Changes to a nanobody against the IS66 accessory protein TnpB

The target is the bacterial IS66 family insertion sequence element accessory protein TnpB: MLITAPTRILVAREAVDFRKQIDGLAALCEVELRESPLDGTLFVFRNRRNTALKMLIWTHGGFLLLYKKLERGRFRWPEMSADRRRITSAELAALLEGIDLSRCRRLGRWNPKTGVESVRDTG

The starting nanobody, numbered sequentially along its chain, is: QVQLQESGGGLVQAGGSLRLSCAASERSVIVGSFGWYRQAPGKEREFVATITYEGKTNYADSVKGRFTISRDNAKNTVYLQMNSLKPEDTAVYYCAANVRLRGRYRPYWGQGTQVTVSS

Predicted starting complex, target first:
């Protein structure tokens, strides 16, 4: 990876005008998402057609902007009721490959009945 | 020309407390998020805490329960209250802020303040 592991990964529900660059996307985090763009969160945005995505993360010394454009097909954007959704690194990898997260099932992360658990990363 | 100025660093014994402050030089700007990062010798700069304009906080796991971030929006100042300090907290602490100027947000860094926790 080109970046250190992010603190968390947030996917924005609404499409963004991709003429926005770093400053515009950081403003969107502050104003639209009411999330800090400075806490090491990797923010994931889509264009209106779901043919491209941008990822914004605050690193040491500045913002890193990553841009992926599909030559064919569209990203399968996650469903969410809020204006953003937290996803795991595995879910991000699936999203980047065009996989529909609604058809994915996580393997045994936590069992409330037995109390057996792996490490949790809740927002 | 916004500048961030940290203060409150110093030497403290393990178990002690220290309060850092960081003020934006311009009172007329709106600061969105403030954040604190730290860098120990030989290590990468790491996230410590953030606070949004509305007061929503986020902390690194290593400091939860011991550190508290707060802000005074009238003074464009962020604070980091550090309790139960450990030698592992020794680092240069940097303030960062996402400042709104002419309808655009831009990030700024402070120059850092040294915190040294002796055993």
């Amino acid at each position: 990876m080109l970046i250190t592991a992010p603190t968390r990964i947030l996917v924005a529900r609404e499409a963004v005008d991709f003429r926005k660059q770093i400053d515009g996307l950081a403003a969107l985090c502050e104003v639209e998402l009411r999330e800090s763009p400075l806490d090491g969160t990797l923010f994931v945005f889509r264009n209106r057609r779901n043919t491209a995505l941008k990822m914004l993360i605050w690193t040491h010394g500045g913002f890193l902007l990553l841009y992926k454009k599909l030559e064919r097909g569209r990203f399968r954007w996650p469903e969410m009721s809020a204006d953003r959704r937290r996803i795991t690194s595995a879910e991000l990898a699936a999203l980047l490959e065009g996989i529909d997260l609604s058809r994915c099932r996580r393997l045994g992360r936590w069992n409330p009945k037995t109390g057996v658990e792996s490490v949790r990363d809740t927002g | 020309q916004v500048q961030l100025q940290e203060s409150g660093g110093g030497l403290v014994q393990a178990g002690g407390s220290l309060r850092l402050s960081c003020a934006a030089s311009e009172r007329s700007v709106i600061v969105g998020s403030f954040g604190w990062y730290r860098q120990a010798p030989g290590k990468e700069r790491e996230f410590v805490a953030t606070i949004t304009y509305e007061g929503k906080t986020n902390y690194a796991d290593s400091v939860k329960g011991r550190f508290t971030i707060s802000r005074d929006n009238a003074k464009n100042t962020v604070y980091l209250q550090m309790n139960s300090l450990k030698p592992e907290d020794t680092a240069v602490y940097y303030c960062a802020a996402n400042v709104r100027l002419r309808g655009r947000y831009r990030p700024y860094w402070g120059q850092g303040t040294q915190v040294t926790v002796s055993s």

All structures and effects on binding described here are computed, and none has been measured.

Design 1. The change p.Glu54Asp, in CDR2, is predicted to leave binding about the same. The nanobody's glutamate only grazes target Arg34, whereas the shorter aspartate forms a salt bridge with it. An ion pair may gain little over contact with water here, and the starting sequence remains the working design.

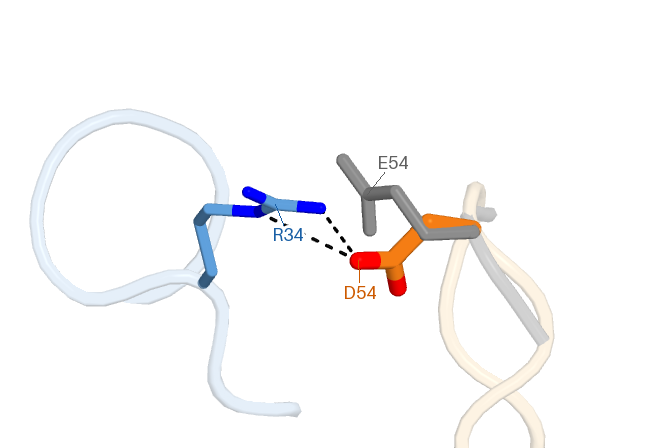
The p.Glu54Asp change beside target Arg34, with the old side chain in gray, the new one in orange and target residues in blue. These views use one predicted model apiece and draw its polar contacts as dashes; the description keeps to bonds found in a majority of the models.

Design 2. In CDR1, p.Gly32Asn is predicted to diminish binding. The glycine makes only glancing contact with Glu30 on a target helix, and with asparagine the nanobody cannot be placed reliably. That leaves no new contacts to explain the loss, and Gly32 stays.

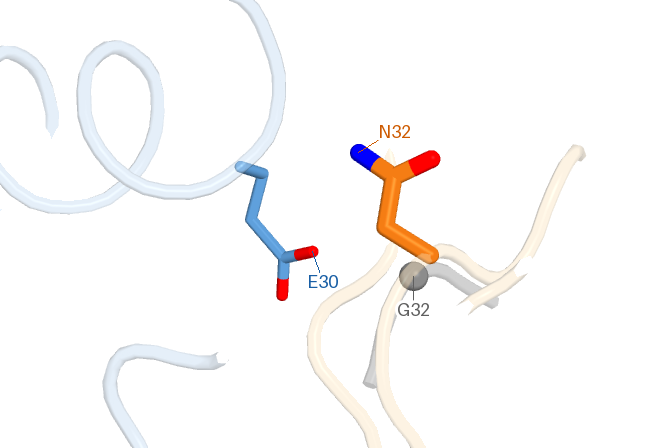
The p.Gly32Asn change next to target Glu30.

Design 3. An aromatic ring at the same position, p.Gly32Tyr, also diminishes predicted binding. Glycine's light touch on target Glu30 gives way to an uncertain binding geometry. Either the added bulk or the loss of backbone freedom could matter in this sequence, and the change is dropped.

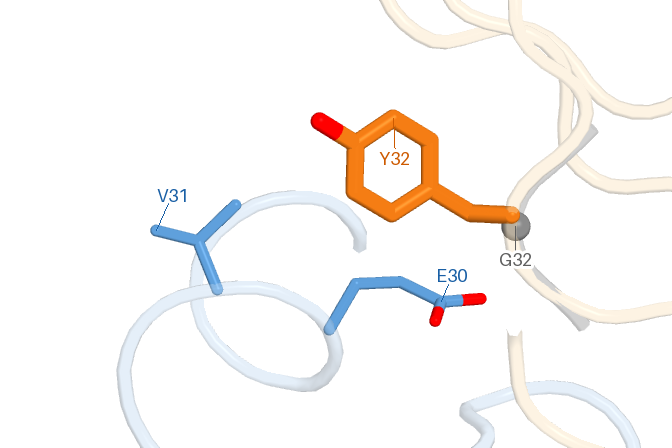
The p.Gly32Tyr change with target Glu30 and Val31.

Design 4. The change p.Ser33Thr, in CDR1, is predicted to diminish binding sharply. The serine hydrogen-bonds to target Glu30 and Ser36, adds a backbone hydrogen bond with Glu30, and rests against Ser36 and Leu38. Threonine keeps the hydroxyl, yet yields no dependable complex, which suggests that even one extra methyl group is too much for this site. The working design keeps Ser33.

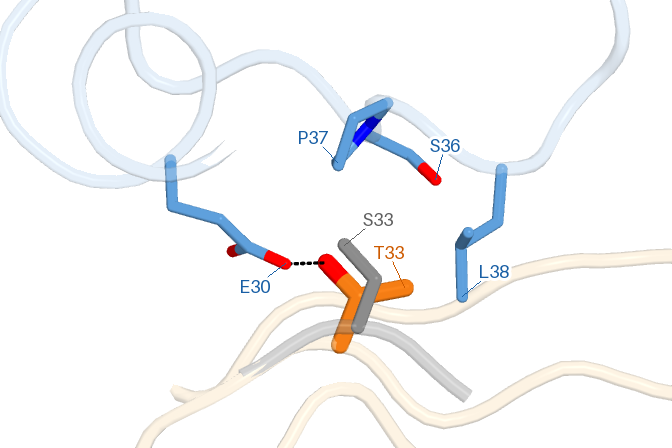
The p.Ser33Thr change among target Glu30, Ser36, Pro37 and Leu38.

Design 5. With p.Tyr105Phe, in CDR3, predicted binding is essentially unchanged. Both rings lie against Ala27, Glu30 and Val31 of the target helix, so the hydroxyl appears dispensable. Elsewhere, nanobody Glu54 settles against target Arg34 and nanobody Arg104 gains a salt bridge to target Asp23, without net benefit. The change is not adopted.

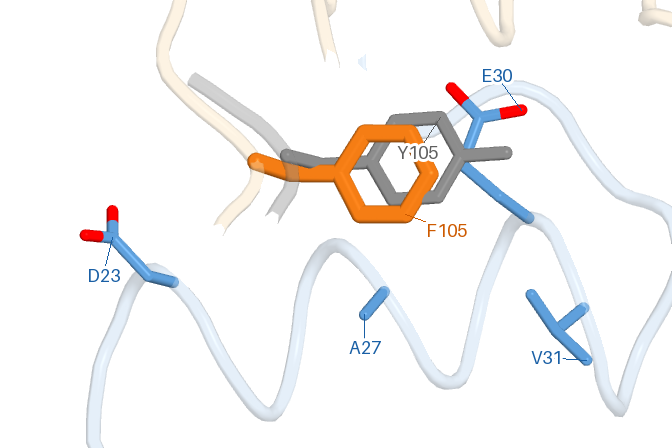
The p.Tyr105Phe change with target Asp23, Ala27, Glu30 and Val31.

Design 6. Further along CDR3, p.Pro107Tyr makes little difference to predicted binding. Proline and tyrosine both contact Trp58 and Phe63 on the target's strands. This aromatic patch seems to accept either ring without rewarding the larger one, and Pro107 stays.

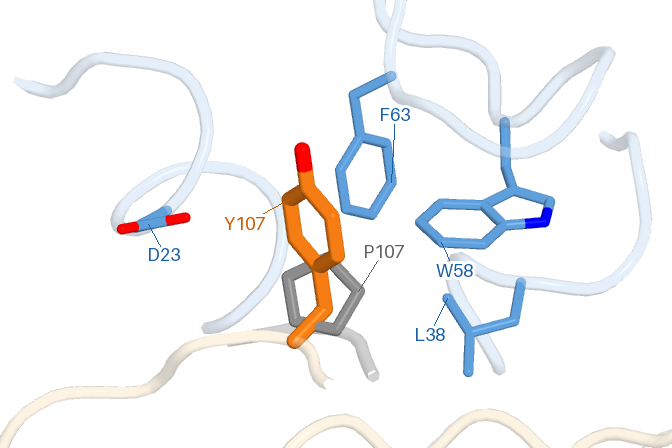
The p.Pro107Tyr change with target Asp23, Leu38, Trp58 and Phe63.

Design 7. A charge reversal in CDR2, p.Glu54Arg, is predicted to be roughly neutral for binding. Arginine, like glutamate, only brushes target Arg34. The sign of the charge here apparently matters little, and the working design is unaltered.

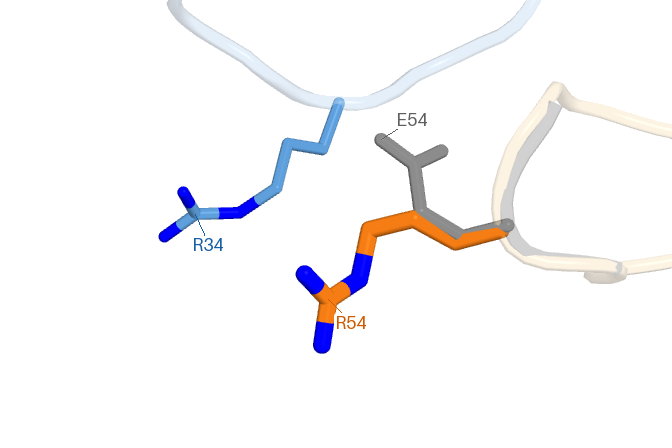
The p.Glu54Arg change beside target Arg34.

Design 8. The change p.Thr50Arg, in CDR2, greatly diminishes predicted binding. Threonine sits against Leu38 and Asp39 in a target loop, while the arginine variant has no trustworthy placement. Arginine could in principle pair with that aspartate, but it is probably too long for a position so close to the loop. Thr50 is retained.

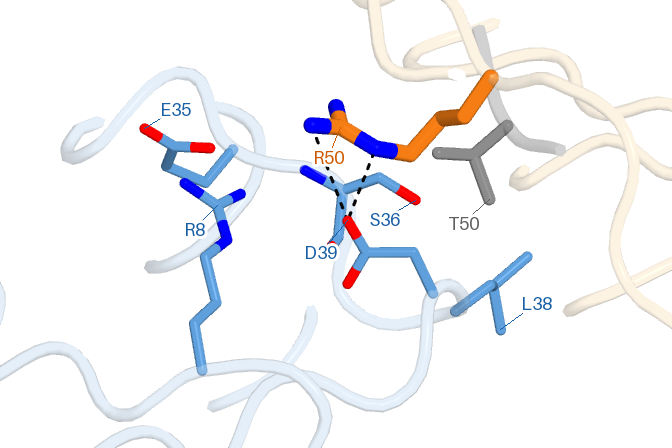
The p.Thr50Arg change with target Arg8, Glu35, Ser36, Leu38 and Asp39.

Design 9. At the same site, p.Thr50Tyr is likewise predicted to diminish binding severely. No reliable arrangement replaces threonine's fit against target Leu38 and Asp39. Since a neutral ring fares as poorly as a charged chain, size is the likelier problem, and threonine again stays.

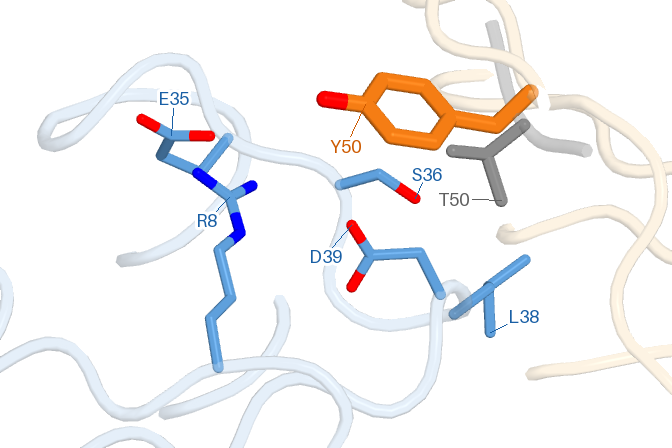
The p.Thr50Tyr change with target Arg8, Glu35, Ser36, Leu38 and Asp39.

Design 10. The change p.Asn58Arg, in CDR2, is predicted to boost binding. Asparagine's hydrogen bond to target Asp39 becomes a salt bridge, and the arginine also lies against target Arg8. That brings two positive charges close together, but the ion pair and added packing seem to outweigh the repulsion. Nanobody Thr52 also picks up contact with target Glu35. This becomes the working design.

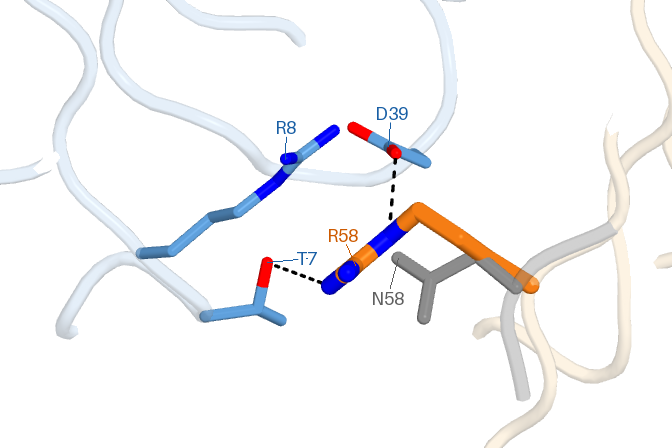
The p.Asn58Arg change with target Thr7, Arg8 and Asp39.

Design 11. Made together, p.Gly32Tyr and p.Tyr105Phe boost predicted binding. Where glycine hardly reached target Glu30, Tyr32 now covers both Glu30 and Val31. Nanobody Phe105 keeps the contacts with target Ala27 and Glu30 but loses the one with Val31. Neither change helped alone in the starting sequence, so the gain could reflect their pairing or the presence of nanobody Arg58, and neither can be credited separately. Both enter the working design.

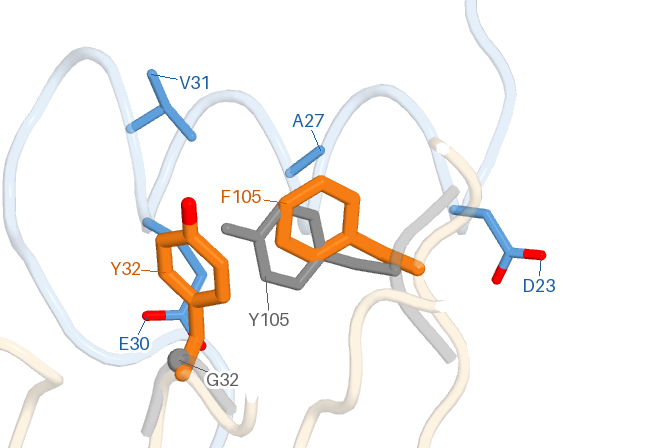
The p.Gly32Tyr and p.Tyr105Phe changes with target Asp23, Ala27, Glu30 and Val31.

Design 12. Predicted binding holds about steady with p.Tyr32His. The smaller CDR1 ring still leans on target Glu30 but no longer reaches Val31, suggesting that this second contact is not essential. The working design keeps Tyr32.

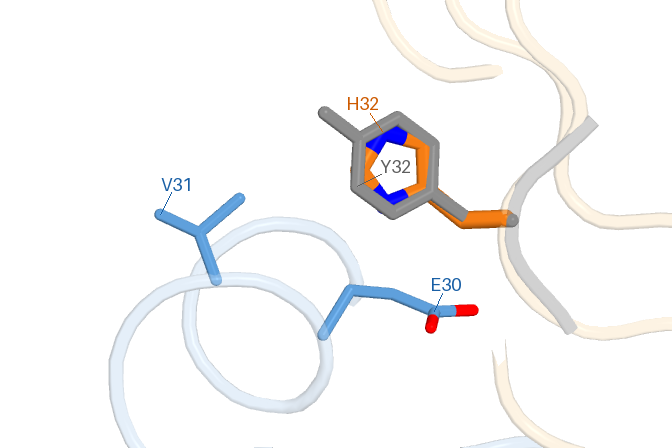
The p.Tyr32His change with target Glu30 and Val31.

Design 13. The CDR1 pair p.Tyr32Asn and p.Ser33Trp is predicted to diminish binding drastically. It removes both the ring lying on target Glu30 and Val31 and the hydroxyl bonded to target Glu30 and Ser36, and no credible complex emerges. Tryptophan is a plausible culprit at a site that did not tolerate threonine, though the two effects cannot be separated. Neither change is kept.

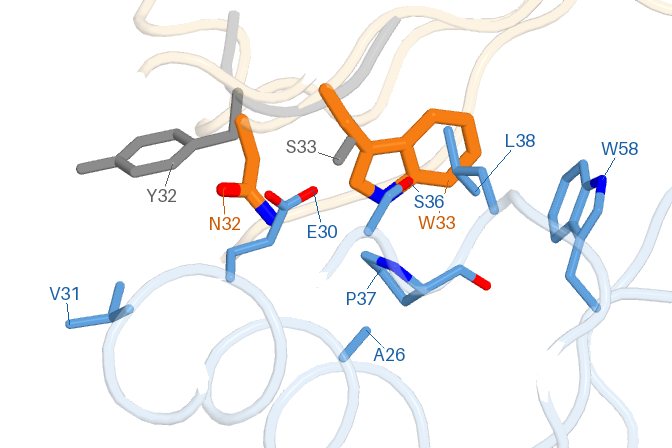
The p.Tyr32Asn and p.Ser33Trp changes laid onto the earlier design's pose, with target Ala26, Glu30, Val31, Ser36, Pro37, Leu38 and Trp58.

Design 14. Back in CDR2, p.Arg58Glu strongly diminishes predicted binding. The arginine rests on target Arg8 and Asp39 and forms a salt bridge with the latter, whereas the glutamate variant cannot be positioned with confidence. Repulsion from Asp39 probably counts for more than any attraction to Arg8. The nanobody keeps Arg58.

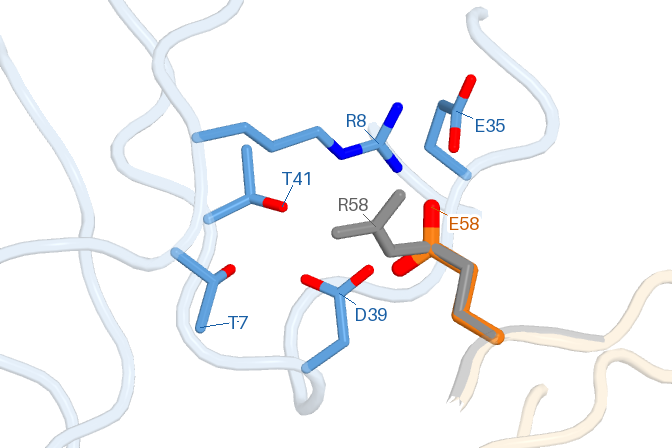
The p.Arg58Glu change laid onto the earlier design's pose, with target Thr7, Arg8, Glu35, Asp39 and Thr41.

Design 15. The change p.Glu54Ile is predicted to diminish binding. Both side chains merely skim target Arg34, and nanobody Thr50 even gains contact with target Ser36, so the contacts do not explain the result. With aspartate and arginine tolerated earlier, this CDR2 position may simply prefer a polar residue. Glu54 stays.

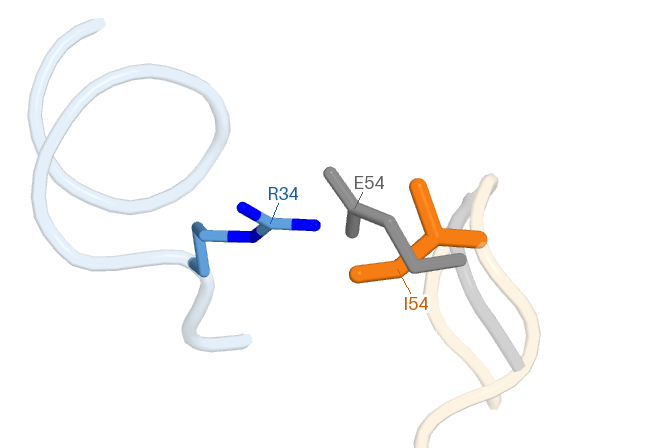
The p.Glu54Ile change beside target Arg34.

Design 16. Nearby in CDR2, p.Thr52Arg diminishes predicted binding. Threonine lies against target Glu35 and Ser36, while arginine runs along Arg34 and Glu35 and reaches Glu30, forming a salt bridge and a hydrogen bond to its backbone. Nanobody Phe105 gains contact with target Val31, and nanobody Lys56 is no longer near the like charge of target Arg8. However, framework Tyr37 loses its hydrogen bond to target Trp58. Accommodating the long side chain may cost more than the new contacts repay, and Thr52 is retained.

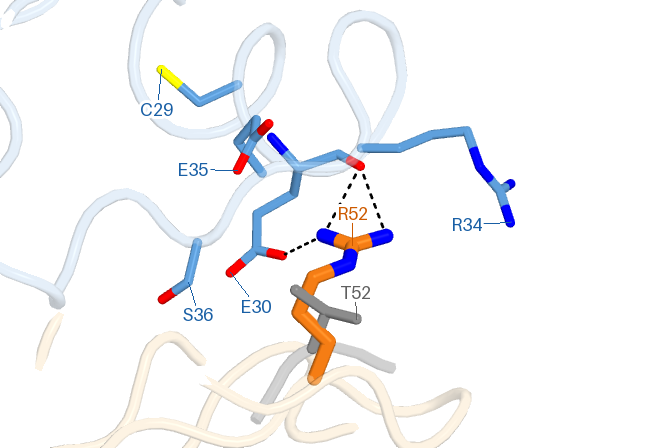
The p.Thr52Arg change with target Cys29, Glu30, Arg34, Glu35 and Ser36.

Design 17. In CDR3, p.Asn98Leu is predicted to boost binding. Asparagine hydrogen-bonds to target Glu30 and touches both Glu30 and Leu38. Leucine gives up Glu30 and nestles against target Pro37 and Leu38, a nonpolar surface that probably suits it better than it suits an amide. Target Glu30 also loses contact with nanobody Phe105, but gains a backbone hydrogen bond with nanobody Tyr53. The change joins the working design.

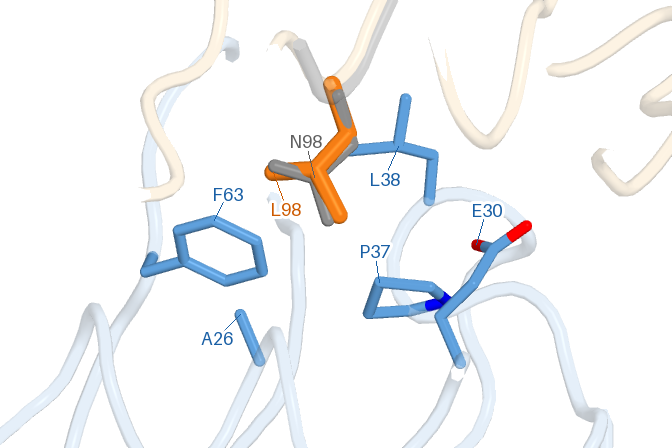
The p.Asn98Leu change with target Ala26, Glu30, Pro37, Leu38 and Phe63.

Design 18. With p.Ser33Arg, in CDR1, predicted binding is greatly diminished. Serine's hydrogen bonds to target Glu30 and Ser36 and its contact with Leu38 give way to a complex too uncertain to interpret. As with threonine, a lack of room is the likely cause, even though arginine's charge complements Glu30. Ser33 stays.

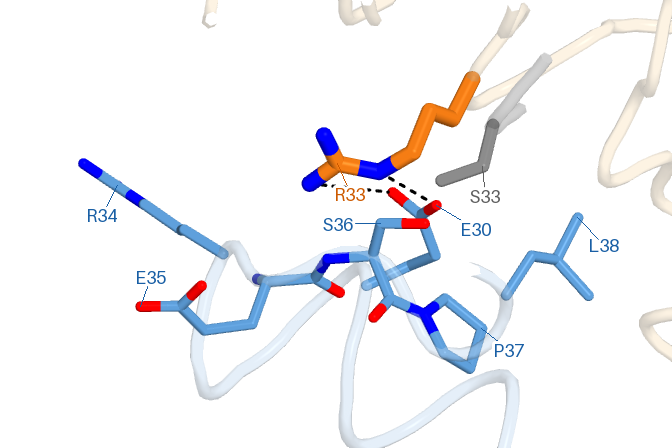
The p.Ser33Arg change with target Glu30, Arg34, Glu35, Ser36, Pro37 and Leu38.

The best overall is design 17, which carries p.Gly32Tyr, p.Asn58Arg, p.Asn98Leu and p.Tyr105Phe. It is predicted to bind far better than the starting nanobody, and its interface is modelled with confidence.

Its sequence is: QVQLQESGGGLVQAGGSLRLSCAASERSVIVYSFGWYRQAPGKEREFVATITYEGKTRYADSVKGRFTISRDNAKNTVYLQMNSLKPEDTAVYYCAALVRLRGRFRPYWGQGTQVTVSS

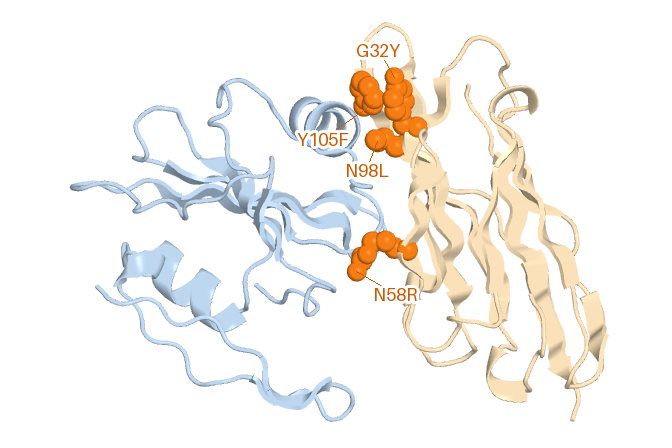
The whole final complex, with the target in pale blue, the nanobody in pale orange and the side chains that differ from the start as orange spheres.

The predictions favor a binder that fits closely against the target's loop from Glu35 to Asp39 and the neighboring helix around Glu30. At the center they favor small side chains: serine at nanobody position 33 to hydrogen-bond with target Glu30 and Ser36, and threonines at 50 and 52 to lie against the loop. Nanobody position 58 does best with arginine, paired with target Asp39, and position 98 with a nonpolar leucine on target Pro37 and Leu38.

Around that center, the predictions favor rings. Nanobody Tyr32 and Phe105, which helped as a pair with Arg58 present, cover target Ala27, Glu30 and Val31 between them, and histidine serves about as well at 32. Nanobody Tyr37, Pro107 and Trp109 gather around target Trp58, and nanobody Phe47 rests on target Asp39, although the framework residues among these were never varied.

The predictions argue against larger side chains at nanobody positions 33, 50 and 52, even where a salt bridge looks available, and against a negative charge at 58. Position 54 tolerates either charge, but appears best kept polar.